An exposed strand edge beside a helix poses a mixed chemical problem. Its backbone offers hydrogen bonds, its hydrophobic side chains offer a surface to bury, and charged residues line the borders. Here that site belongs to 50S ribosomal protein L16 from Planctomycetota (possibly one domain of it), and the binder is a nanobody. Every structure and binding outcome below is computed, not measured.

Target sequence: MSLALGNADLKQAGQSELARTLHFGLQSVDAGHVSATTIEACRIAANQYIRGTGAKLYIRIFPDKPVTARPLETRMGKGKGEPDHWVAVVKPGTVLFEIQGGTKDAAVDCFNRVSHKLPVKVRLVERRPGS

Starting nanobody: QVQLQESGGGLVQAGGSLRLSCAASGSSFIPYRMGWYRQAPGKEREQVAGITSDGRTNYADSVKGRFTISRDNDTVYLQMNSLKPEDTAVYYCAADSILNNRDPDDFEYWGQGTQVTVSS

This is the structural model for those sequences.
């Protein structure tokens, strides 16, 4: 287990430390685009929920696709116009966010708030070592 | 892979009580919404009660005050008191992991159903 393994900590984890290493993910059910501004709004909302709990938020998507809001005709003979905004492309099964640590109840509360900002249906998933 | 198993159905006299239970199981499935639905012969399936993992509940008008939905982790219960012959139906458990699905009838998983029969 080469990559996970800078983390031999799994052998040494106690009950409370194991709970802090549990990962809960927010996984898309739909295909869609999630804008950079939406990702940032989700990040802010999620961090407000987990601040002070010792949990850490991970953003698993990146808005690397440019979207232009433009008429086709404006590109004749010139380079492409500047992007209007950027989006992350998600597919069914894409994990958008993860929370490491904390409790299941805290993750549910956090991700419920985040889910209302997203343009795709999402579900909560649990990631366990050696499940 | 997710399985819902109902239990607690049966025959009861009018005015009696029954308690239905339904356990959800499956790797990586974390139910957010759980609910009870029923379908009488010749009628469309209707929602009886619903509950979210944060404890919010809702009920059909026809059962308010008589039925109570409750939940313990991934198991949902329906306490049915003051039963009437019109409550006779197959009762279905439903569960959904989707946090932002607004359609009350669109659940990911449904149980096989349990018969409740209320004799007059």
């Amino acid at each position: 287990m080469s990559l996970a393994l800078g983390n031999a900590d799994l052998k040494q984890a106690g009950q409370s430390e194991l709970a802090r290493t549990l990962h809960f993910g927010l996984q898309s059910v739909d295909a869609g685009h999630v804008s950079a501004t939406t990702i940032e709004a989700c990040r802010i909302a999620a961090n407000q929920y987990i601040r002070g709990t010792g949990a850490k938020l991970y953003i698993r998507i990146f808005p690397d696709k440019p979207v232009t809001a433009r008429p086709l005709e404006t590109r004749m003979g010139k380079g492409k116009g500047e992007p209007d905004h950027w989006v992350a492309v998600v597919k069914p099964g894409t994990v958008l966010f993860e929370i490491q640590g904390g409790t299941k109840d805290a993750a549910v509360d956090c991700f419920n708030r985040v889910s209302h900002k997203l343009p795709v249906k999402v579900r909560l998933v649990e990631r366990r070592p050696g499940s | 892979q997710v399985q819902l198993q109902e239990s607690g159905g049966g025959l009861v006299q009018a005015g009696g009580s029954l308690r239905l239970s339904c356990a959800a199981s499956g790797s990586s499935f974390i139910p957010y919404r759980m609910g009870w639905y029923r379908q009488a012969p010749g009628k469309e399936r209707e929602q009886v009660a619903g509950i979210t993992s944060d404890g919010r509940t809702n009920y059909a008008d026809s059962v308010k005050g008589r039925f109570t939905i409750s939940r313990d982790n991934d198991t949902v219960y329906l306490q049915m008191n003051s039963l009437k012959p019109e409550d006779t139906a197959v009762y279905y458990c439903a569960a959904d992991s989707i946090l932002n699905n607004r359609d009350p009838d669109d659940f990911e998983y449904w149980g096989q159903g349990t018969q409740v029969t209320v004799s007059s």

Numbering runs sequentially along each chain, without an antibody scheme. The nanobody's CDR3 loop lies along the target strand around V122, CDR1 reaches the target's E126 and helix residue N112, and framework residue D74 pairs with target K104. Swaps are always in the nanobody, and the starting design is the first running best.

## Variant 1: S97Y, N100M, N101K

In CDR3, S97 grazes target V122 to L124, and N101 grazes target K121. N100 hydrogen-bonds to the backbone of target S115, V120 and V122.

The variant ranks far worse, with no reliable binding position. Methionine cannot reproduce the amide's hydrogen bonds, a plausible cause, though the other swaps may contribute.

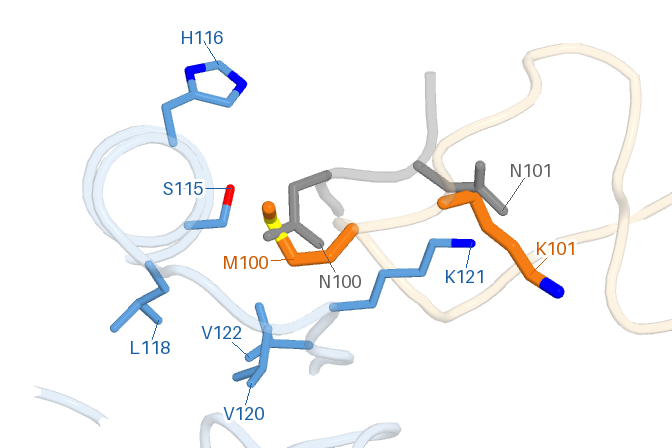
N100M and N101K are laid onto the earlier pose near target S115, V120, K121 and V122, with old side chains gray, new ones orange and target residues blue. The close-ups each come from a single predicted structure, whose polar contacts are dashed; the text counts only contacts that most of the models share.

## Variant 2: I30P

I30, in CDR1, rests against target F24 and L124 to E126.

The modelled interaction is about as strong as before. Proline makes no lasting contact, but the nanobody's S28 now hydrogen-bonds to target K104 and E126, and its F29 meets target F24. These neighbours seem to compensate.

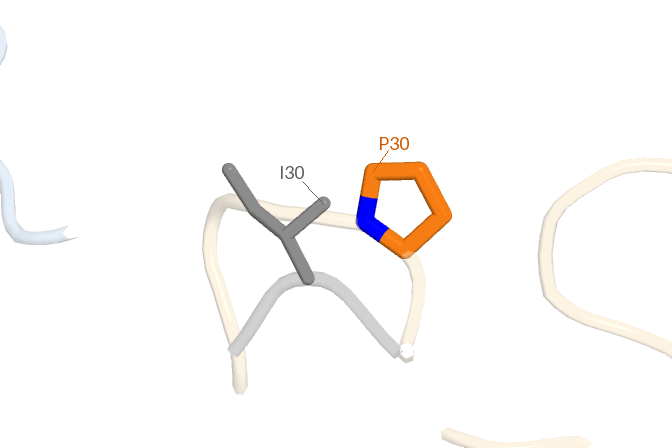
I30P is shown with the old binder laid onto the new pose, and no target residue near enough to draw.

## Variant 3: N101H

N101 only brushes target K121.

The ranking hardly moves. Histidine finds no steady partner, Y32 gains contact with target L124, and D106 loses its salt bridge to target K121. That bridge may be dispensable.

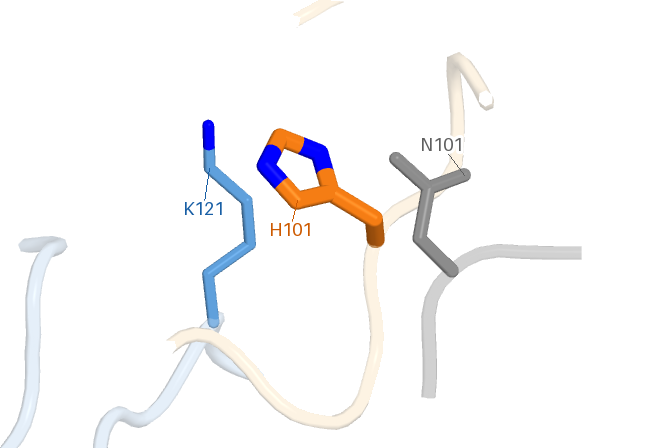
N101H is shown beside target K121.

## Variant 4: S27D, S28G, I98L, D106Q

In CDR1, S27 has no stable contact and S28 skims target L124 to E126. In CDR3, I98 sits against target V29 and K121, and D106 pairs with that lysine.

Affinity is expected to stay about level. G28 forms a backbone hydrogen bond with target E126 and some packing is added nearby, but L98 makes only glancing contact and the salt bridge is gone. Gains and losses may cancel.

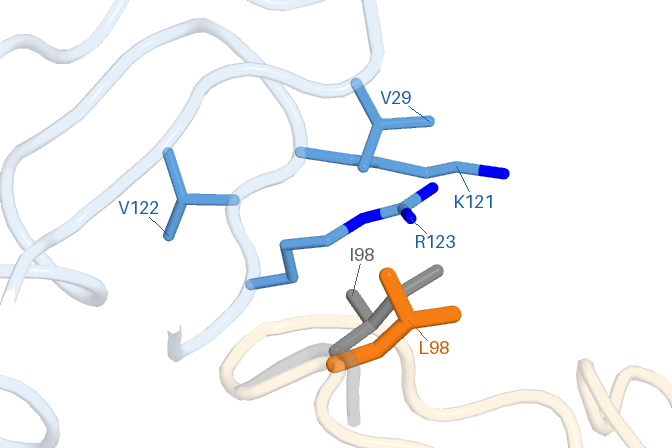
I98L is shown among target V29 and K121 to R123.

## Variant 5: S28D, S97V, L99R

Both serines touch the target strand lightly. L99, in CDR3, nestles against target F111 and S115 and shares a backbone hydrogen bond with target V122.

By the model, this variant is far less likely to bind, and its placement is uncertain. Arginine would put a charge on a largely hydrophobic patch, though either serine swap could also hurt.

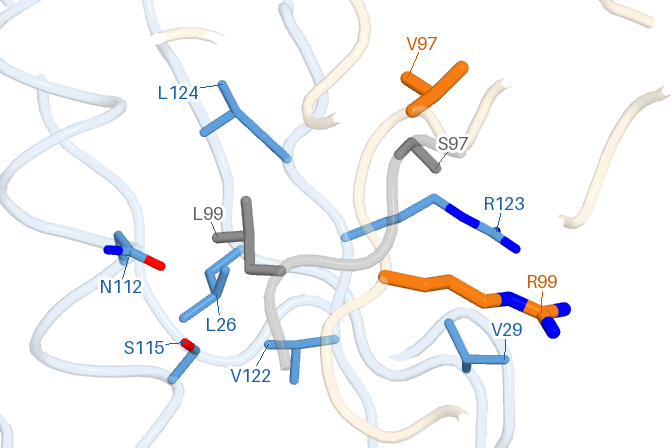
L99R and S97V are laid onto the earlier pose near target S115 and V122 to L124.

## Variant 6: I30L, Y32F, S97N, N100E

I30 covers the target strand around V125, and Y32, also in CDR1, hydrogen-bonds to target N112. S97 skims the strand, while N100 bonds to the target backbone.

The modelled interaction gets much weaker, with no dependable pose. Glutamate cannot donate hydrogen bonds to backbone carbonyls as asparagine can, which is one possible reason among four swaps.

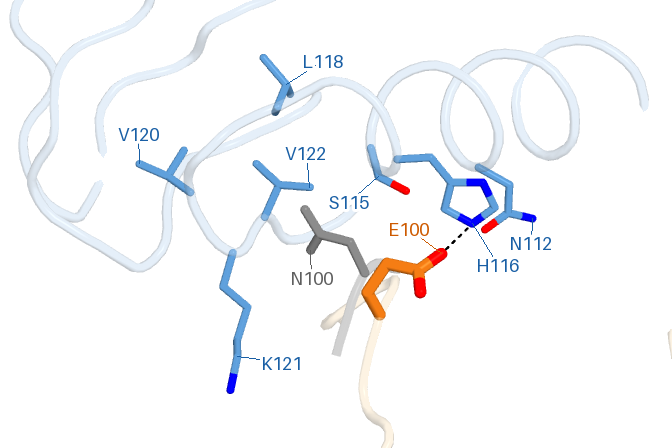
N100E is shown near target S115, V120, K121 and V122.

## Variant 7: S53L, S97R, N101L

All three original contacts are light: S53 in CDR2 with target V108, S97 with the target strand, and N101 with target K121.

The swaps are expected to reduce affinity sharply, and no convincing complex emerges. Arginine at 97 may be too bulky, and would bring positive charge near target R123, but its effect is not isolated.

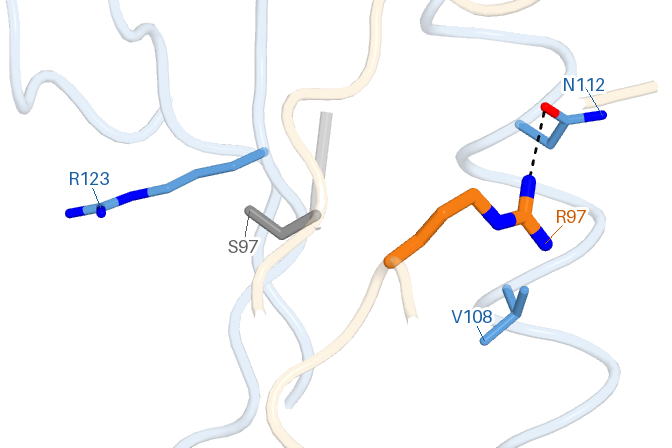
S97R is shown with target V108, N112 and R123.

## Variant 8: E108R

The nanobody's E108, in CDR3, forms a salt bridge with target R123.

This single swap ranks far worse and leaves the pose unresolved. Reversing the charge probably turns an attraction into repulsion between two arginines.

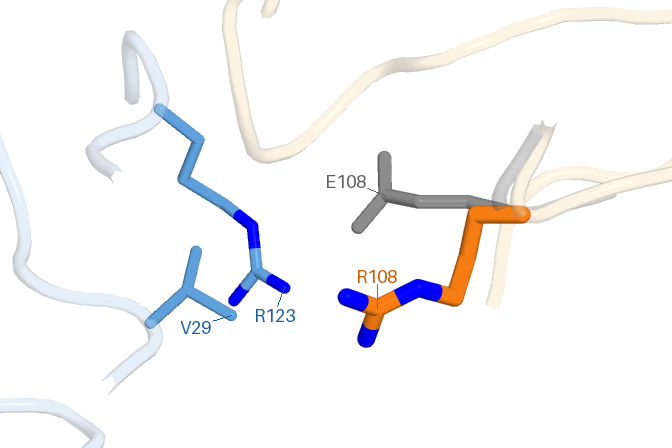
E108R is laid onto the earlier pose beside target V29 and R123.

## Variant 9: S28G

S28 lies in loose contact with target L124 to E126.

The modelled interaction gets stronger, and this becomes the running best. G28 makes a backbone hydrogen bond with target E126, and S97 settles against target L124. Glycine's flexibility may help CDR1 fit the strand.

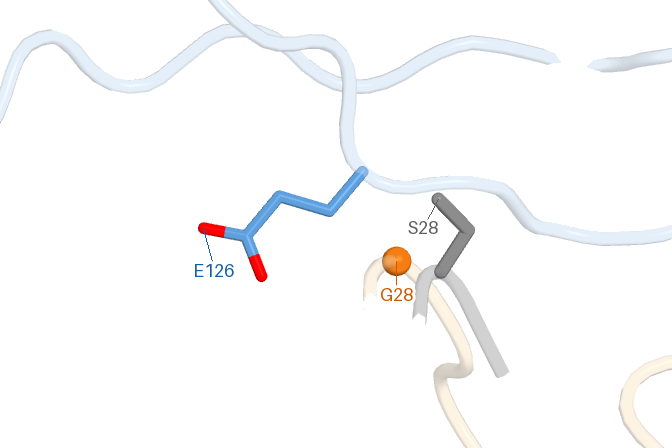
S28G is shown next to target E126.

## Variant 10: L99N

In the running best, L99 touches target F111, N112, S115 and L124, and its backbone bonds to target V122.

The variant is far less likely to bind, by the model, which finds no firm pose. Asparagine is close to leucine in size but polar, so this patch appears to need a hydrophobic partner.

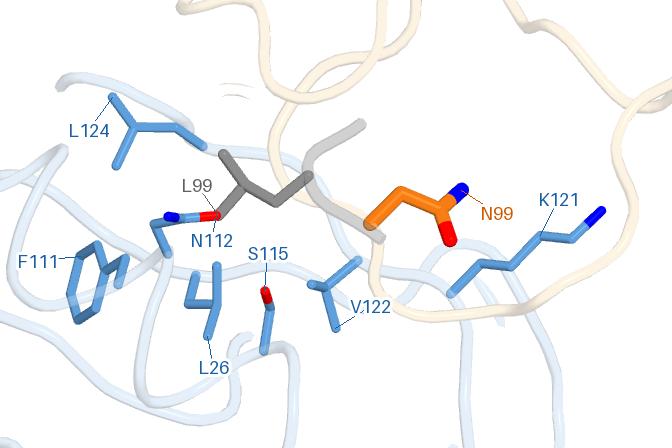
L99N is shown among target F111, N112, S115, V122 and L124.

## Variant 11: F29Y, D96T, L99V

Neither the nanobody's F29 (CDR1) nor its D96 (CDR3) holds a steady contact, while L99 fills the patch between target helix and strand.

Together the swaps are expected to enhance affinity, and all are carried forward. V99 keeps the backbone bond and contacts target S115, V122 and L124, though no longer F111 or N112. Y32 takes over from S97 in packing against target L124. Valine favors strand geometry, but Y29 and T96 could act indirectly, so the credit cannot be assigned.

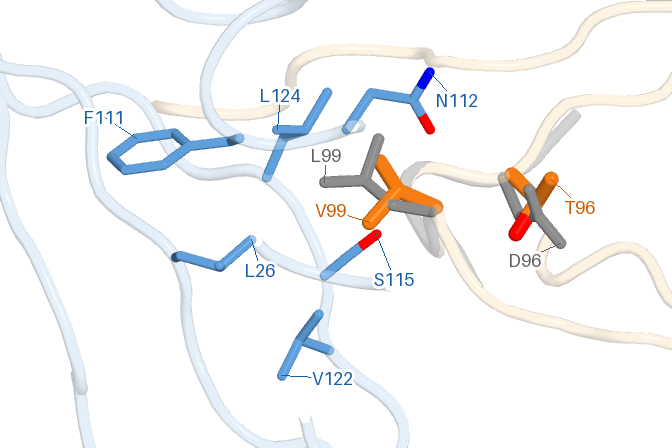
L99V and D96T are shown with target F111, S115, V122 and L124.

## Variant 12: S27D, T52I, N101S, F107Y

S27 (CDR1), T52 (CDR2) and F107 (CDR3) have no lasting target contact. N101 by now leans on target K121.

The variant ranks better and becomes the running best. S101 only grazes the lysine and the other three still have no steady partner, so the contacts do not explain the gain.

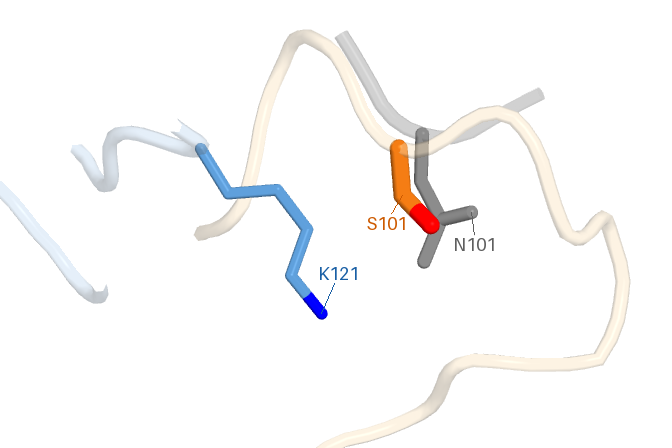
N101S is shown beside target K121.

## Variant 13: S97T

S97 now shares a backbone hydrogen bond with target L124.

One added methyl group makes the modelled interaction much weaker. Yet the bond survives, the nanobody's Y29 gains contact with target R123 and V125, and I30 adds a backbone bond to target L124. The contacts leave the drop unexplained, though there may be little room for anything larger than serine.

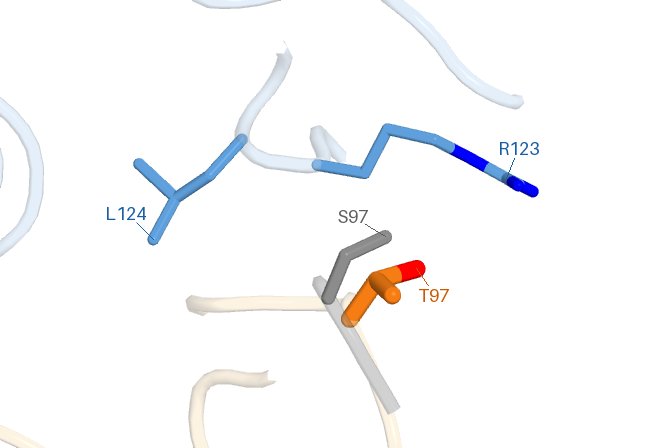
S97T is shown against target R123 and L124.

## Variant 14: G28H, I30L, Y32N, Y109N

G28 bonds to the backbone of target E126, I30 covers target L124 to E126, and Y32 touches target N112 and L124. Y109, in CDR3, has no steady contact.

The variant ranks worse. H28 retains the backbone bond and reaches target R127, L30 adds contact with target K104 and V108, and N32 still hydrogen-bonds to target N112 but packs only against L124. Losing the aromatic ring at 32 may outweigh the additions, though no swap is isolated.

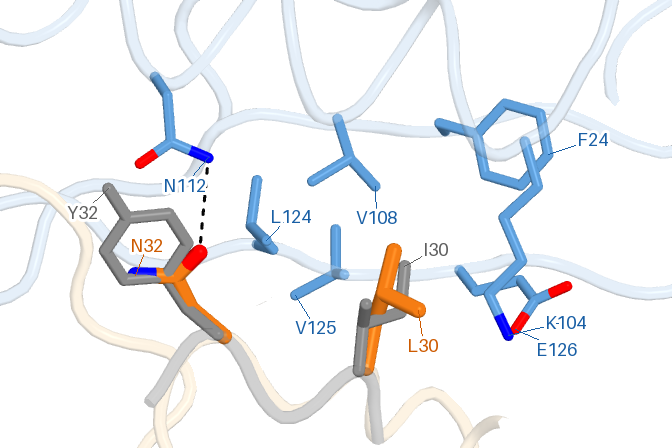
I30L and Y32N are shown near target K104, V108, N112 and L124 to E126.

## Variant 15: D27S, Y32F, V99L

D27 has no stable partner, Y32 hydrogen-bonds to target N112, and V99 rests on target S115, V122 and L124.

By the model, binding is about as likely as before, and the running best stands. S27 brushes target R128, L99 regains target F111 and N112, and F32 packs against target V108, N112 and L124 without the hydrogen bond. The ring may matter more than its hydroxyl.

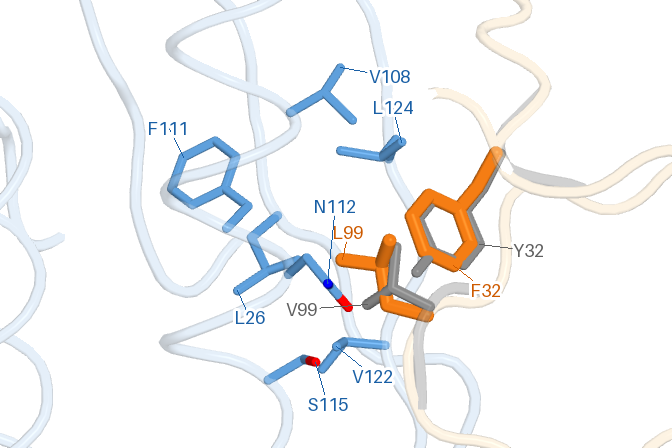
V99L and Y32F are shown with target V108, F111, N112 and L124.

## Variant 16: S97L, I98D, N100E, D106W

S97 and N100 hydrogen-bond to the target backbone, I98 touches target V29 and K121, and D106 pairs with that lysine.

These swaps are expected to reduce affinity greatly, and the nanobody shifts to a different pose. L97 and D98 meet target R123, E100 moves to target V108 and N112, and W106 finds no steady partner. Losing several attachments at once probably dislodges CDR3.

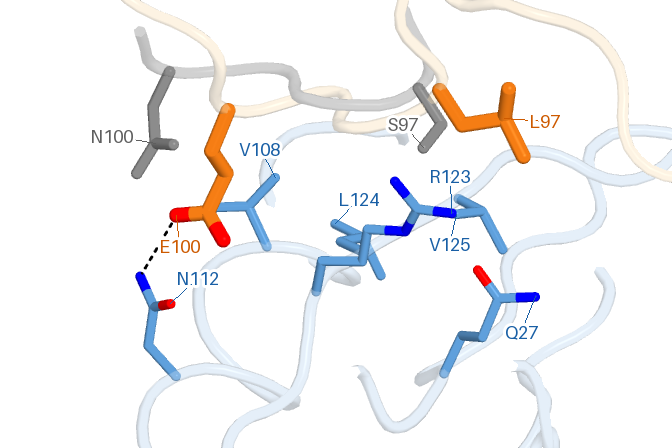
N100E and S97L are shown near target V108, N112, R123 and V125, with the old binder laid onto the new pose.

## Variant 17: I30F, Y32V, V99L

I30 lies over target L124 to E126, Y32 engages target N112 and L124, and V99 sits between target helix and strand.

The modelled interaction gets weaker. F30 trades target V125 and E126 for K104 and V108, V32 keeps only target L124, and D74 loses its salt bridge to target K104. L99 again reaches target F111. Since variant 15 tolerates that leucine, the CDR1 swaps are the likelier cause.

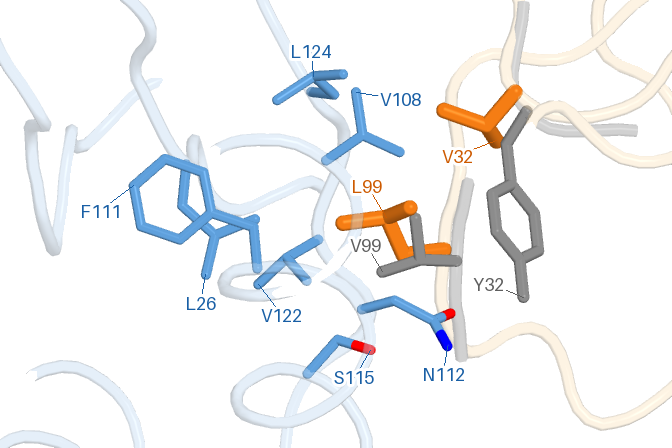
V99L and Y32V are shown among target V108, F111, N112 and L124.

## Variant 18: I98Q, N100Q, Y109W

I98 contacts target V29 and K121, N100 bonds to the backbone of target S115, V120 and V122, and Y109 has no lasting contact.

The variant ranks far worse. Q98 only skims the strand, Q100 keeps just the bond to target V122, and W109 remains unengaged. D106 loses its salt bridge, while CDR1 gains the same strand contacts as in variant 13. Glutamine may be too long to fit where asparagine does, although the other swaps could share the blame.

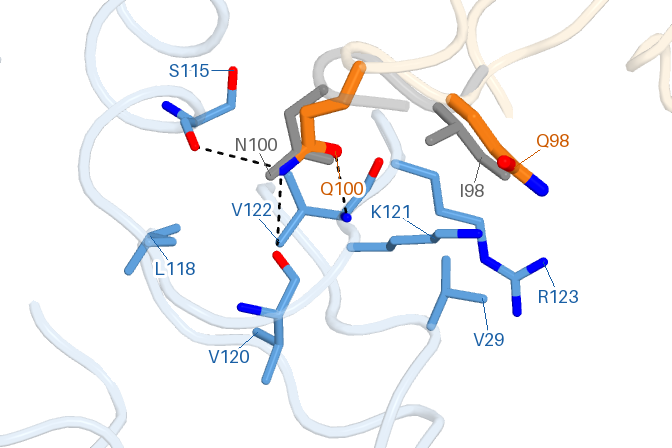
N100Q and I98Q are shown near target V29, S115 and V120 to R123.

## What the predictions favor

The best design overall is variant 12, carrying S27D, S28G, F29Y, T52I, D96T, L99V, N101S and F107Y. It ranks far better than the start, with a confidently predicted interface.

Final nanobody: QVQLQESGGGLVQAGGSLRLSCAASGDGYIPYRMGWYRQAPGKEREQVAGIISDGRTNYADSVKGRFTISRDNDTVYLQMNSLKPEDTAVYYCAATSIVNSRDPDDYEYWGQGTQVTVSS

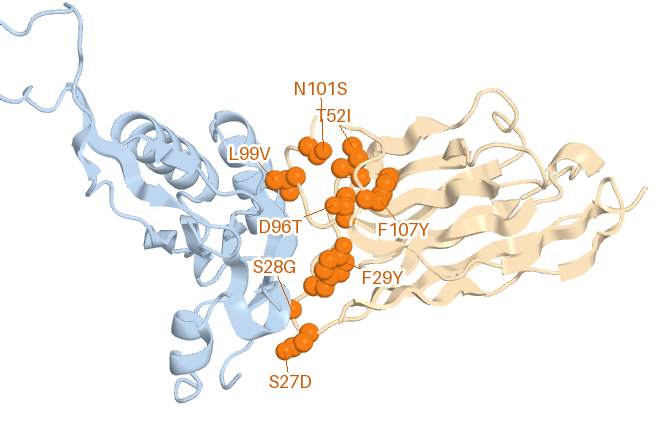
The final complex shows the target in pale blue, the binder in pale orange and the side chains changed from the start as orange spheres.

The predictions favor a binder that pairs with the target strand backbone to backbone: G28 with target E126, S97 with target L124, and V99 with target V122. Glycine improves on serine at 28. Position 97 prefers serine, as every variant replacing it ranks far worse, even with threonine alone. Position 99 wants a hydrophobic side chain, valine or leucine.

N100 appears well suited to the target backbone at S115, V120 and V122, though its replacements all come with other swaps. More tentatively, the model favors an aromatic ring at 32 and isoleucine at 30 and 98.

At the borders, the binder's E108, D74 and D106 meet target R123, K104 and K121 respectively, and the last pair seems expendable. The clearest things to avoid are a positive charge opposite target R123, a polar side chain at binder position 99 and added bulk at 97. Extra contacts alone do not guarantee stronger predicted binding.